The starting design is a nanobody (VHH) with no well-defined position on its target, a DUF6966 domain-containing protein from Pseudomonas. All structures and binding effects described here are computed, not measured.

Target sequence: MKDIRKISTTLARTAELLRTFGHPQWVDRLEECSLALPQDTAYAFSRLMSLYGGMGSINDVVLYENAKPLLDENNELQGLLSVLHQLCAGSH

Starting nanobody: QVQLQESGGGLVQAGGSLRLSCAASGTSFRILLMGWYRQAPGKEREFVAAITSSGKTIYADSVKGRFTISRDNAKNTVYLQMNSLKPEDTAVYYCAVLARSLNDGKVKEYWGQGTQVTVSS

This is the structural model for those sequences.
């Protein structure tokens, strides 16, 4: 059984971080997953997992400020994405 | 652990060109960003250029139009082509890599040893 509450809070923090650093298209995709989550968990998880993998996926996002990569913020983002992937991927 | 091997620095006259290379090696990591910083004597290290794994490029304003960053993903190697060099480009140039470990998911910054670029007038 996947932890829906932890998935939702992790999604919200991920979206907040991406919004802060100018990635509205990714925020839109994450919010779509969040809105579907309590009613259609299978759909929400499928949509969320489709954001990972390959070049140009959410895993390749790099946060910048003033043309400089932000190391702490990128580490937080990648940690959140890793937690989301683990929580949503079928482990059984 | 990511290890970085830099090359290509040297002495060049103003108006000249140099090409820096940095090869990243290691296992169980995903490189998110490769790039270059530089540090002149008595100054703070400053960003020069970076390229993402998908090929998006970012340049500092002071080098835009003169420097070109490129990447060979098969070799995990980043290049900095520096044209129209000026004395103010004189610095130690450091390769920097932002990578995510596949073992624990942690993002870490890795730095090369630096290579001297000296531009004489």
């Amino acid at each position: 059984m996947k932890d829906i509450r932890k998935i939702s809070t992790t999604l919200a923090r991920t979206a907040e971080l991406l919004r802060t650093f100018g990635h509205p298209q990714w925020v839109d995709r994450l919010e779509e997953c969040s809105l579907a989550l309590p009613q259609d968990t299978a759909y929400a998880f499928s949509r969320l997992m489709s954001l990972y993998g390959g070049m140009g996926s959410i895993n390749d996002v790099v946060l910048y400020e003033n043309a400089k990569p932000l190391l702490d913020e990128n580490n937080e983002l990648q940690g959140l994405l890793s937690v989301l992937h683990q929580l949503c991927a079928g482990s059984h | 652990q990511v290890q970085l091997q830099e090359s290509g620095g040297g002495l060049v006259q103003a108006g000249g060109s140099l090409r820096l290379s940095c090869a990243a090696s290691g296992t169980s990591f995903r490189i998110l960003l490769m790039g270059w910083y530089r540090q002149a004597p008595g100054k703070e290290r400053e960003f020069v250029a970076a390229i993402t794994s998908s090929g998006k490029t970012i340049y500092a304003d002071s080098v835009k139009g003169r420097f070109t960053i490129s990447r060979d993903n098969a070799k995990n190697t980043v290049y900095l082509q520096m044209n129209s060099l000026k004395p103010e480009d004189t610095a130690v140039y450091y390769c920097a890599v932002l990578a995510r470990s596949l073992n624990d998911g942690k993002v870490k910054e890795y730095w090369g040893q630096g290579t001297q670029v000296t531009v004489s007038s």

Residues are numbered sequentially along each chain, not by an antibody scheme. Each trial mutates the best binder so far, called the baseline, and is compared with it.

Trial 1 introduces p.Asn103Asp/p.Glu109Tyr in CDR3, where neither original residue has a reliable target partner. The variant ranks worse than the baseline. Moving a negative charge along the loop and adding an aromatic ring leaves the binder's placement unresolved.

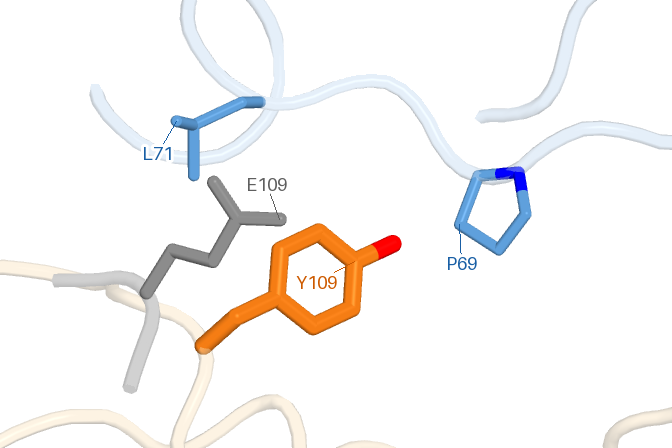
The p.Glu109Tyr mutation, with the old side chain in gray, the new one in orange and target Pro69 and Leu71 in blue. Each close-up shows one of several predicted models, with close polar atoms joined by dashes; only those that persist from model to model count as bonds in the text.

Trial 2, p.Arg30Asn/p.Arg100Val/p.Glu109Ser, removes charged side chains from CDR1 and CDR3, none with assignable contacts. Predicted affinity is lower. The binder still has no settled orientation, so contacts cannot explain the loss.

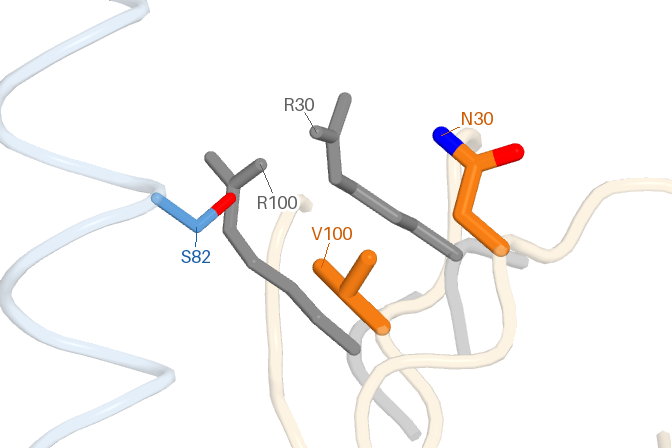
The p.Arg30Asn/p.Arg100Val mutations and target Ser82, with the old binder superposed on the new pose.

Trial 3 applies p.Arg30Ala/p.Leu33Arg/p.Arg100Gly, trimming the same two arginines and placing a new one at a hydrophobic CDR1 position. It scores below the baseline. Glycine may loosen CDR3, but no dependable interface emerges to support that reading.

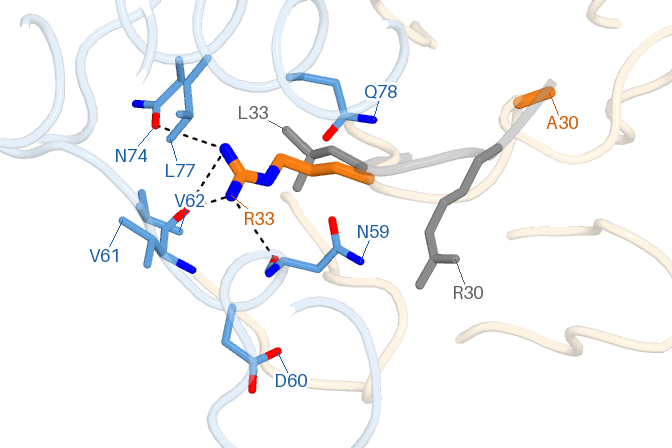
The p.Arg30Ala/p.Leu33Arg mutations with target Asp60, Val62 and Gln78, the old binder overlaid on the new pose.

In trial 4, p.Leu33Phe/p.Val107Leu enlarges two hydrophobic residues, in CDR1 and CDR3, whose partners are undefined. The design ranks worse. Extra nonpolar bulk at these sites does not fix the binder in place.

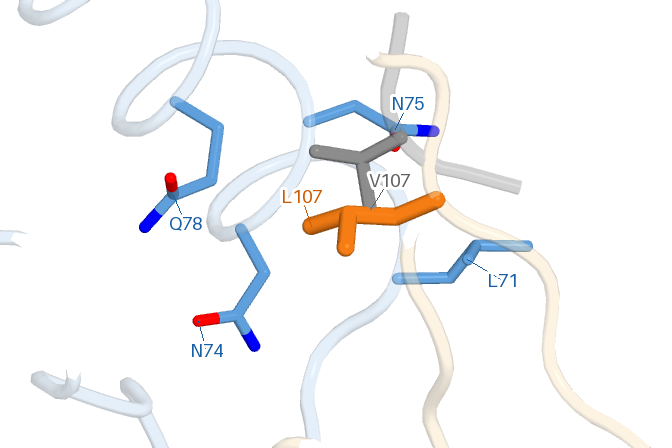
The p.Val107Leu mutation with target Leu71, Asn74, Asn75 and Gln78.

Trial 5 alters CDR2 and CDR3 of the same unplaced baseline with p.Ser53Asn/p.Ile58Arg/p.Arg100Tyr/p.Val107Ser. The set is predicted to destabilize the complex. Its geometry is too uncertain to suggest a cause.

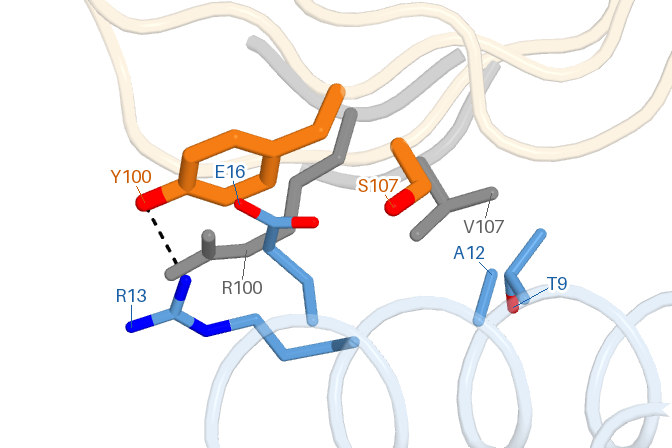
The p.Arg100Tyr/p.Val107Ser mutations with target Thr9, Ala12, Arg13 and Glu16, the old binder superposed on the new pose.

Trial 6, p.Thr52Val/p.Tyr59Arg/p.Leu98Asn/p.Val107Met, also changes CDR2 and CDR3 residues without established contacts. It scores below the baseline and yields no trustworthy placement, so the starting sequence is retained.

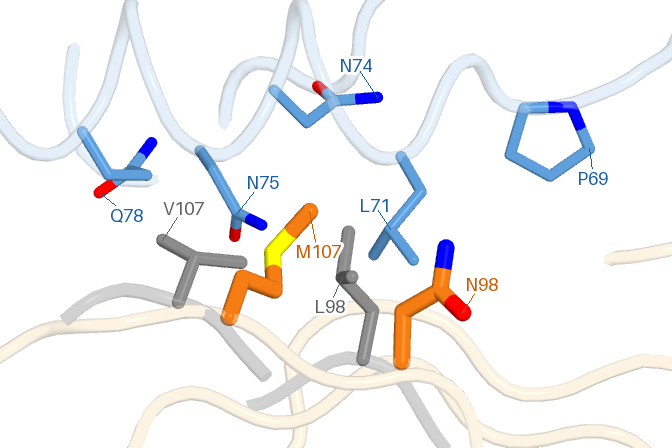
The p.Leu98Asn/p.Val107Met mutations with target Leu71, Asn74, Asn75 and Gln78.

Trial 7, p.Ile58Leu/p.Leu98Tyr/p.Glu109Tyr, reshapes an aliphatic side chain in CDR2 and puts two tyrosines into CDR3, all at sites without defined partners. The variant ranks far better and becomes the baseline. It now adopts a clear pose, with Leu58 resting against target loop residues Tyr64, Ala67 and Pro69. Tyr98 lies against Asn74 and Gln78 of a target helix, hydrogen bonding to the backbone of Asn74 and Asn75 and to the Asn75 side chain. Tyr109 contacts target Leu71 and Asn75 and hydrogen bonds to Asn74. Tyrosine probably suits this amide-rich surface because it offers both a broad ring and a polar hydroxyl. No single mutation can take the credit, and Tyr109 does not suffice in the context of trial 1.

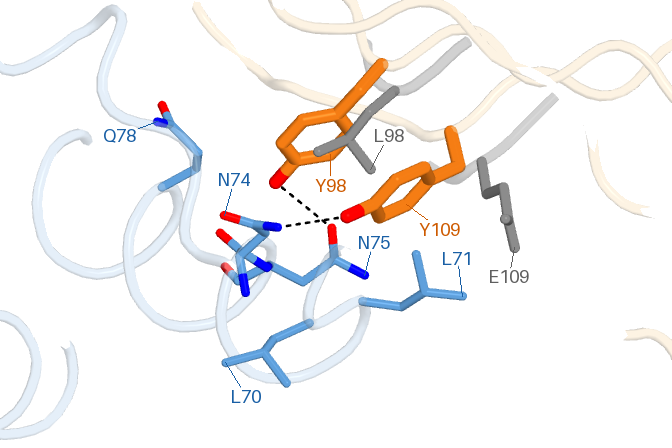
The p.Leu98Tyr/p.Glu109Tyr mutations with target Leu71, Asn74, Asn75 and Gln78.

Trial 8 tests p.Leu32Gln/p.Lys56Ile. Leu32 in CDR1 grazes target residues Asn59 through Val62 and Gln78, while Lys56 in CDR2 lies against target Tyr64. Predicted affinity is far lower, and the defined pose disappears. A polar amide may be poorly accommodated near the target's valines, although the loss of the lysine could also be responsible.

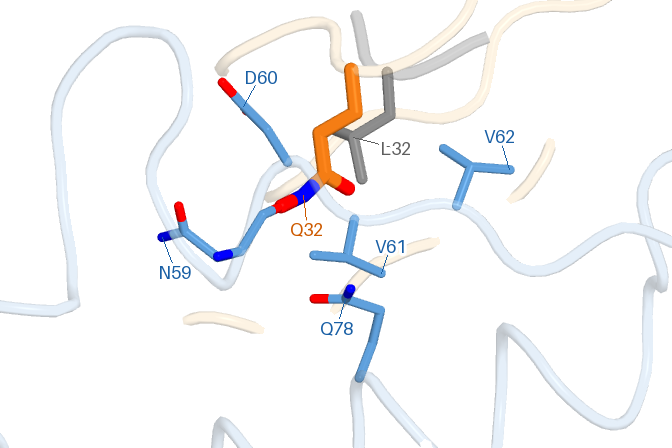
The p.Leu32Gln mutation with target Asn59, Asp60, Val61, Val62 and Gln78.

Trial 9 spans all three CDRs with p.Leu33Asn/p.Ser53Glu/p.Tyr59Ser/p.Val107Ile. Leu33 sits against target Val62 and Pro69, and Val107 against target Gln78. Binder Ser53 and Tyr59 only brush target Asp60 and Ala67, respectively. The variant scores far below the baseline and can no longer be placed reliably. Plausible causes are the loss of hydrophobic packing at position 33 and repulsion between Glu53 and target Asp60.

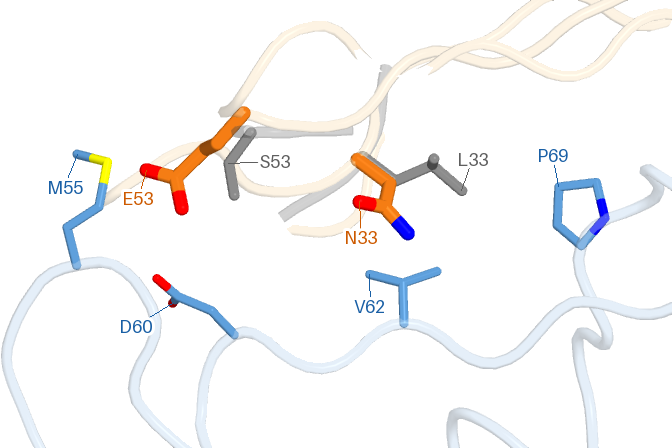
The p.Leu33Asn/p.Ser53Glu mutations with target Asp60, Val62 and Pro69, the variant superposed on the earlier pose.

Trial 10 combines p.Leu32Met/p.Leu33Lys/p.Tyr59Phe/p.Tyr109Arg. Binder Leu32 and Tyr59 make marginal contacts, whereas Leu33 covers target Val62 and Pro69, and Tyr109 engages target Leu71, Asn74 and Asn75. The combination is predicted to destabilize the complex greatly. No clear pose remains, perhaps because two positive charges now occupy sites that face nonpolar target side chains in the baseline.

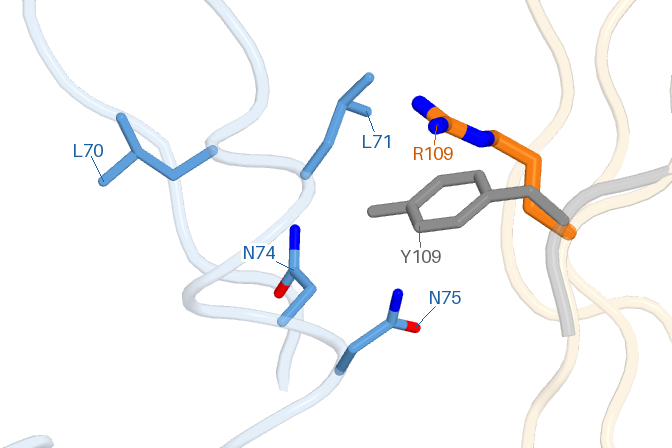
The p.Tyr109Arg mutation with target Leu70, Leu71, Asn74 and Asn75, the variant overlaid on the earlier pose.

In trial 11, p.Lys56Gly/p.Tyr98His/p.Tyr109Thr removes the lysine beside target Tyr64 and replaces both tyrosines that meet target Asn74 and Asn75. The design ranks far worse, and its orientation becomes uncertain. Histidine and threonine can form hydrogen bonds, but probably lack the reach and surface to stand in for the tyrosines.

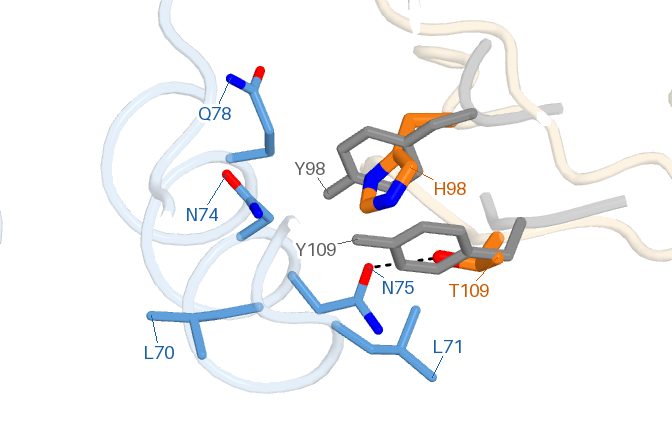
The p.Tyr98His/p.Tyr109Thr mutations with target Leu71, Asn74, Asn75 and Gln78.

Trial 12 introduces p.Arg30Tyr/p.Thr52Ile. Arg30 in CDR1 forms a salt bridge with target Asp60, and Thr52 in CDR2 has no persistent partner. Predicted affinity is higher, and both mutations are carried forward. Tyr30 packs against target Asp60 and hydrogen bonds to it, while Ile52 reaches target Val62 and Tyr64. Binder Ser53 gains a hydrogen bond to the Asp60 backbone, and Leu33 gives up its packing against Val62. The added nonpolar contact and hydrogen bonds together appear to outweigh the lost salt bridge.

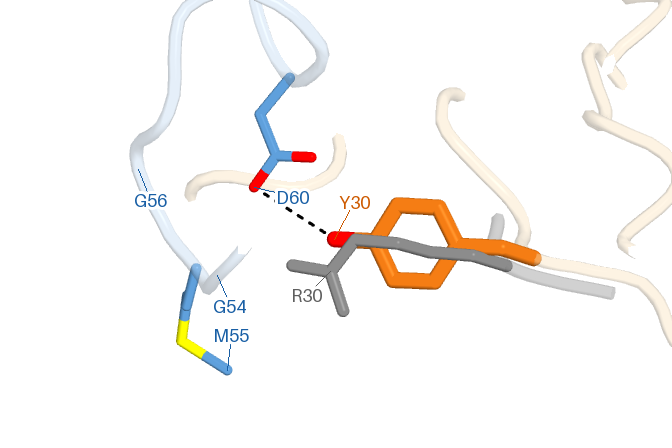
The p.Arg30Tyr mutation with target Gly54, Met55, Gly56 and Asp60.

Trial 13 applies p.Thr57Ile/p.Ser101Asn/p.Lys106Arg/p.Val107Ala to CDR2 and CDR3. Of the original residues, only Val107 consistently touches the target, at Gln78. The variant scores above the baseline and replaces it. Ala107 keeps the Gln78 contact, Arg106 skims target Ser82, and Ile57 and Asn101 find no lasting partner. Elsewhere, Tyr30 gains packing against target Gly54 and a hydrogen bond to the Met55 backbone, Leu32 settles against target Asp60, and Arg100 loses a hydrogen bond to target Gln78. The new side chains' own contacts explain little, so the benefit may come indirectly from a closer fit of CDR1.

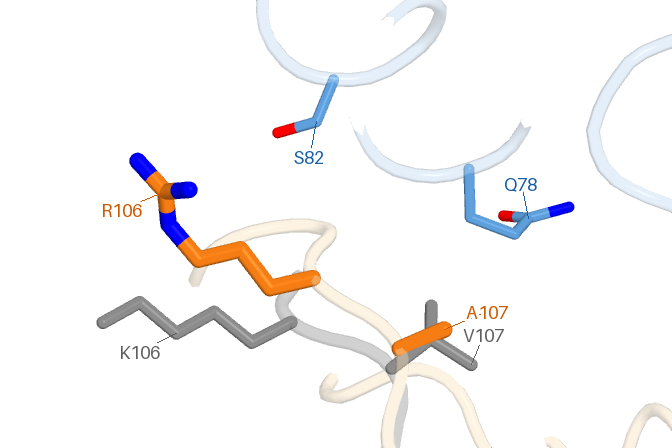
The p.Lys106Arg/p.Val107Ala mutations with target Gln78 and Ser82.

Trial 14 tests p.Tyr59Leu/p.Arg106Phe/p.Ala107Leu. Binder Tyr59 and Arg106 lightly touch target Ala67 and Ser82, respectively, and Ala107 abuts target Gln78. Predicted affinity is much lower. Leu59 and Leu107 keep the same partners, Phe106 packs against Ser82, and framework Tyr37 meets target Leu71. However, Tyr30 loses target Gly54 and Met55, and Leu32 loses its packing against target Gln78. The altered CDR3 may shift the binder at the expense of CDR1, so a local gain in contact need not improve the whole interface.

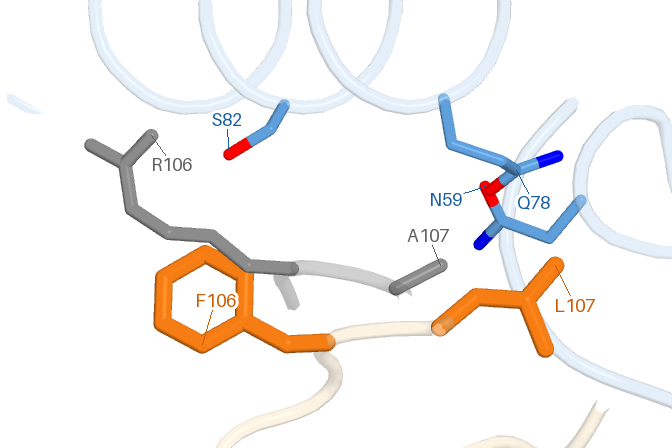
The p.Arg106Phe/p.Ala107Leu mutations with target Asn59, Gln78 and Ser82.

Trial 15, p.Ser53Met/p.Leu58Ser, is confined to CDR2. Ser53 hydrogen bonds to both the backbone and side chain of target Asp60, and Leu58 covers target Tyr64, Ala67 and Pro69. The pair ranks far worse than the baseline. Met53 makes only glancing contact with target Met55 and Asp60, as does Ser58 with target Tyr64 and Ala67. Tyr30 again loses target Gly54 and Met55, and Leu32 loses its packing against target Val62. New hydrogen bonds from Arg100 to target Gln78 and from Tyr109 to the target Leu70 backbone apparently cannot offset the removal of both a polar anchor and a hydrophobic one.

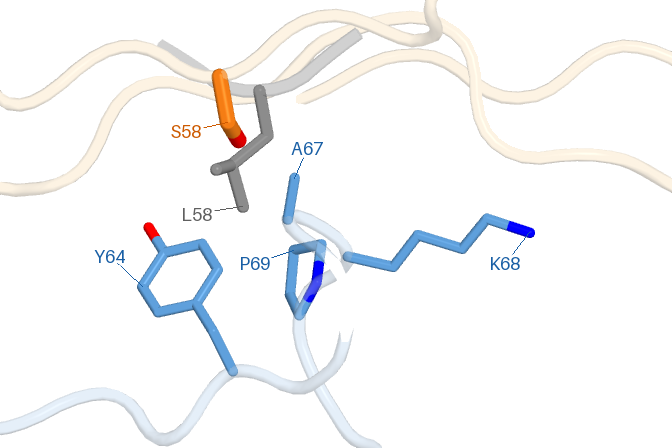
The p.Leu58Ser mutation with target Tyr64, Ala67, Lys68 and Pro69.

In trial 16, p.Ser53Tyr/p.Arg100Gln replaces the serine bonded to target Asp60 and the CDR3 arginine that lies along target Asn59 and bonds to its backbone. These mutations are predicted to destabilize the complex markedly. Tyr53 packs against target Met55 and Asp60 without the serine's hydrogen bonds, and Gln100 merely grazes target Gln78. Tyr30 loses its packing against target Gly54 and Asp60 and its bond to Met55. A large residue at position 53 may compete with Tyr30 for this loop, though that effect cannot be separated from the loss of Arg100.

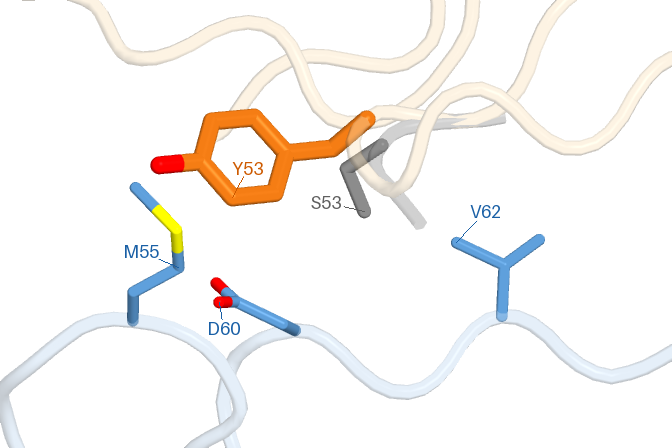
The p.Ser53Tyr mutation with target Met55, Asp60 and Val62.

Trial 17 introduces p.Leu32His/p.Tyr98Gly. Leu32 contacts target Asp60, Val62 and Gln78, while Tyr98 packs along target Asn74, Asn75 and Gln78 and bonds to both asparagines. The variant scores far below the baseline. His32 retains only Val62, and Gly98 makes no sustained contact. Binder Tyr37 picks up target Leu71, but Tyr30 loses target Gly54 and Met55, and Arg100 loses its bond to target Asn59. Removing the ring at position 98 probably leaves a gap against the helix, and the more polar His32 may add to the cost.

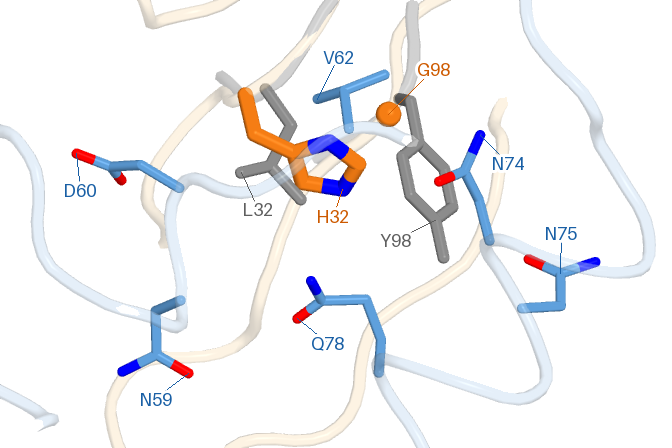
The p.Leu32His/p.Tyr98Gly mutations with target Asp60, Val62, Asn74, Asn75 and Gln78.

Trial 18 applies p.Lys56Asp/p.Tyr98Lys/p.Asp104Glu. Lys56 leans on target Tyr64, Tyr98 engages the target helix, and Asp104 in CDR3 just reaches target Ser82. Predicted affinity is far lower, with no dependable pose. Flexible, charged lysine is unlikely to reproduce the flat surface of Tyr98, and Asp56 offers less aliphatic chain to lay against the target's ring.

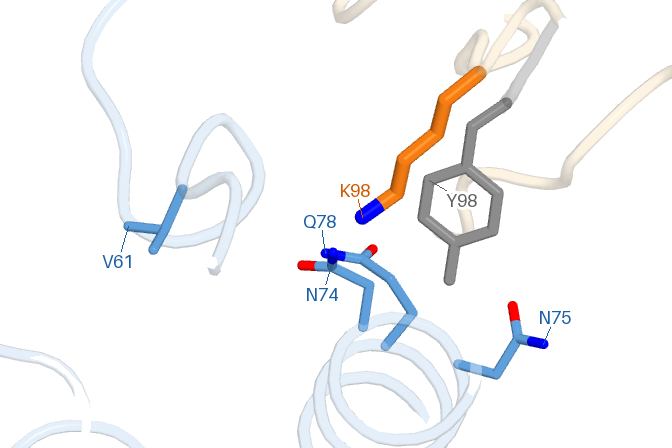
The p.Tyr98Lys mutation with target Val61, Asn74, Asn75 and Gln78.

Trial 19 combines p.Ser53Thr/p.Arg100Leu/p.Gly105Ser/p.Tyr109His. Ser53 and Arg100 hydrogen bond to target Asp60 and Asn59, respectively, and Gly105 brushes target Ser82. Tyr109 packs against target Leu71 and Asn75 and, in this baseline, bonds to the Leu71 backbone. The design ranks far worse and loses its defined placement. Disturbing several hydrogen-bonding sites at once is a likely cause, even though threonine keeps a hydroxyl and histidine a ring.

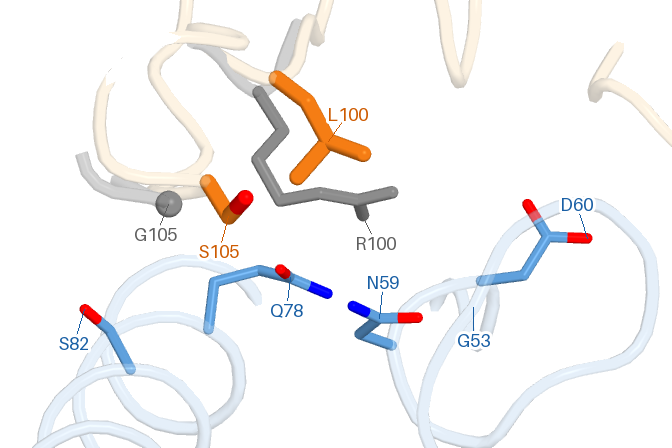
The p.Arg100Leu/p.Gly105Ser mutations with target Asn59, Asp60, Gln78 and Ser82, the variant superposed on the earlier pose.

The best design overall is that of trial 13, which ranks far better than the start and has a confidently predicted interface. It accumulates the mutations of trials 7, 12 and 13: p.Arg30Tyr/p.Thr52Ile/p.Thr57Ile/p.Ile58Leu/p.Leu98Tyr/p.Ser101Asn/p.Lys106Arg/p.Val107Ala/p.Glu109Tyr.

Final nanobody: QVQLQESGGGLVQAGGSLRLSCAASGTSFYILLMGWYRQAPGKEREFVAAIISSGKILYADSVKGRFTISRDNAKNTVYLQMNSLKPEDTAVYYCAVYARNLNDGRAKYYWGQGTQVTVSS

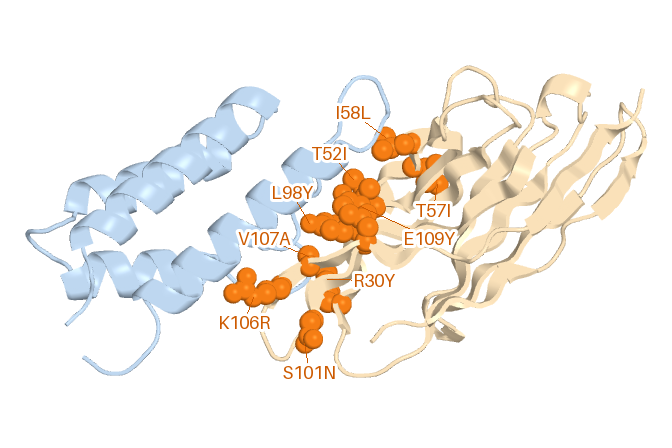
The whole final complex, with the target in pale blue, the binder in pale orange and side chains that differ from the start as orange spheres.

Against this target, the predictions favor a binder that engages three neighboring surfaces. Along the target's helical residues Leu71, Asn74, Asn75 and Gln78, they favor tyrosines at binder positions 98 and 109, which combine ring packing with hydrogen bonds, while alanine at 107 is enough to meet Gln78. Over the target loop bearing Val62, Tyr64, Ala67 and Pro69, they favor nonpolar packing from binder Leu32, Leu33, Ile52 and Leu58, supported by the long side chain of Lys56 and by framework Phe47 against target Lys68 and Pro69. Around target Gly54, Met55, Asn59 and Asp60, they favor hydrogen-bond donors of suitable size: tyrosine at binder position 30, a small serine at 53 and arginine at 100.

The predictions disfavor designs that replace either tyrosine at 98 or 109, put polar or charged residues at 32, 33 or 58, enlarge Ser53, remove Arg100, or place bulky hydrophobic residues at both 106 and 107. Because every trial changes several residues together, these position-by-position preferences remain inferences from combined effects and modelled contacts.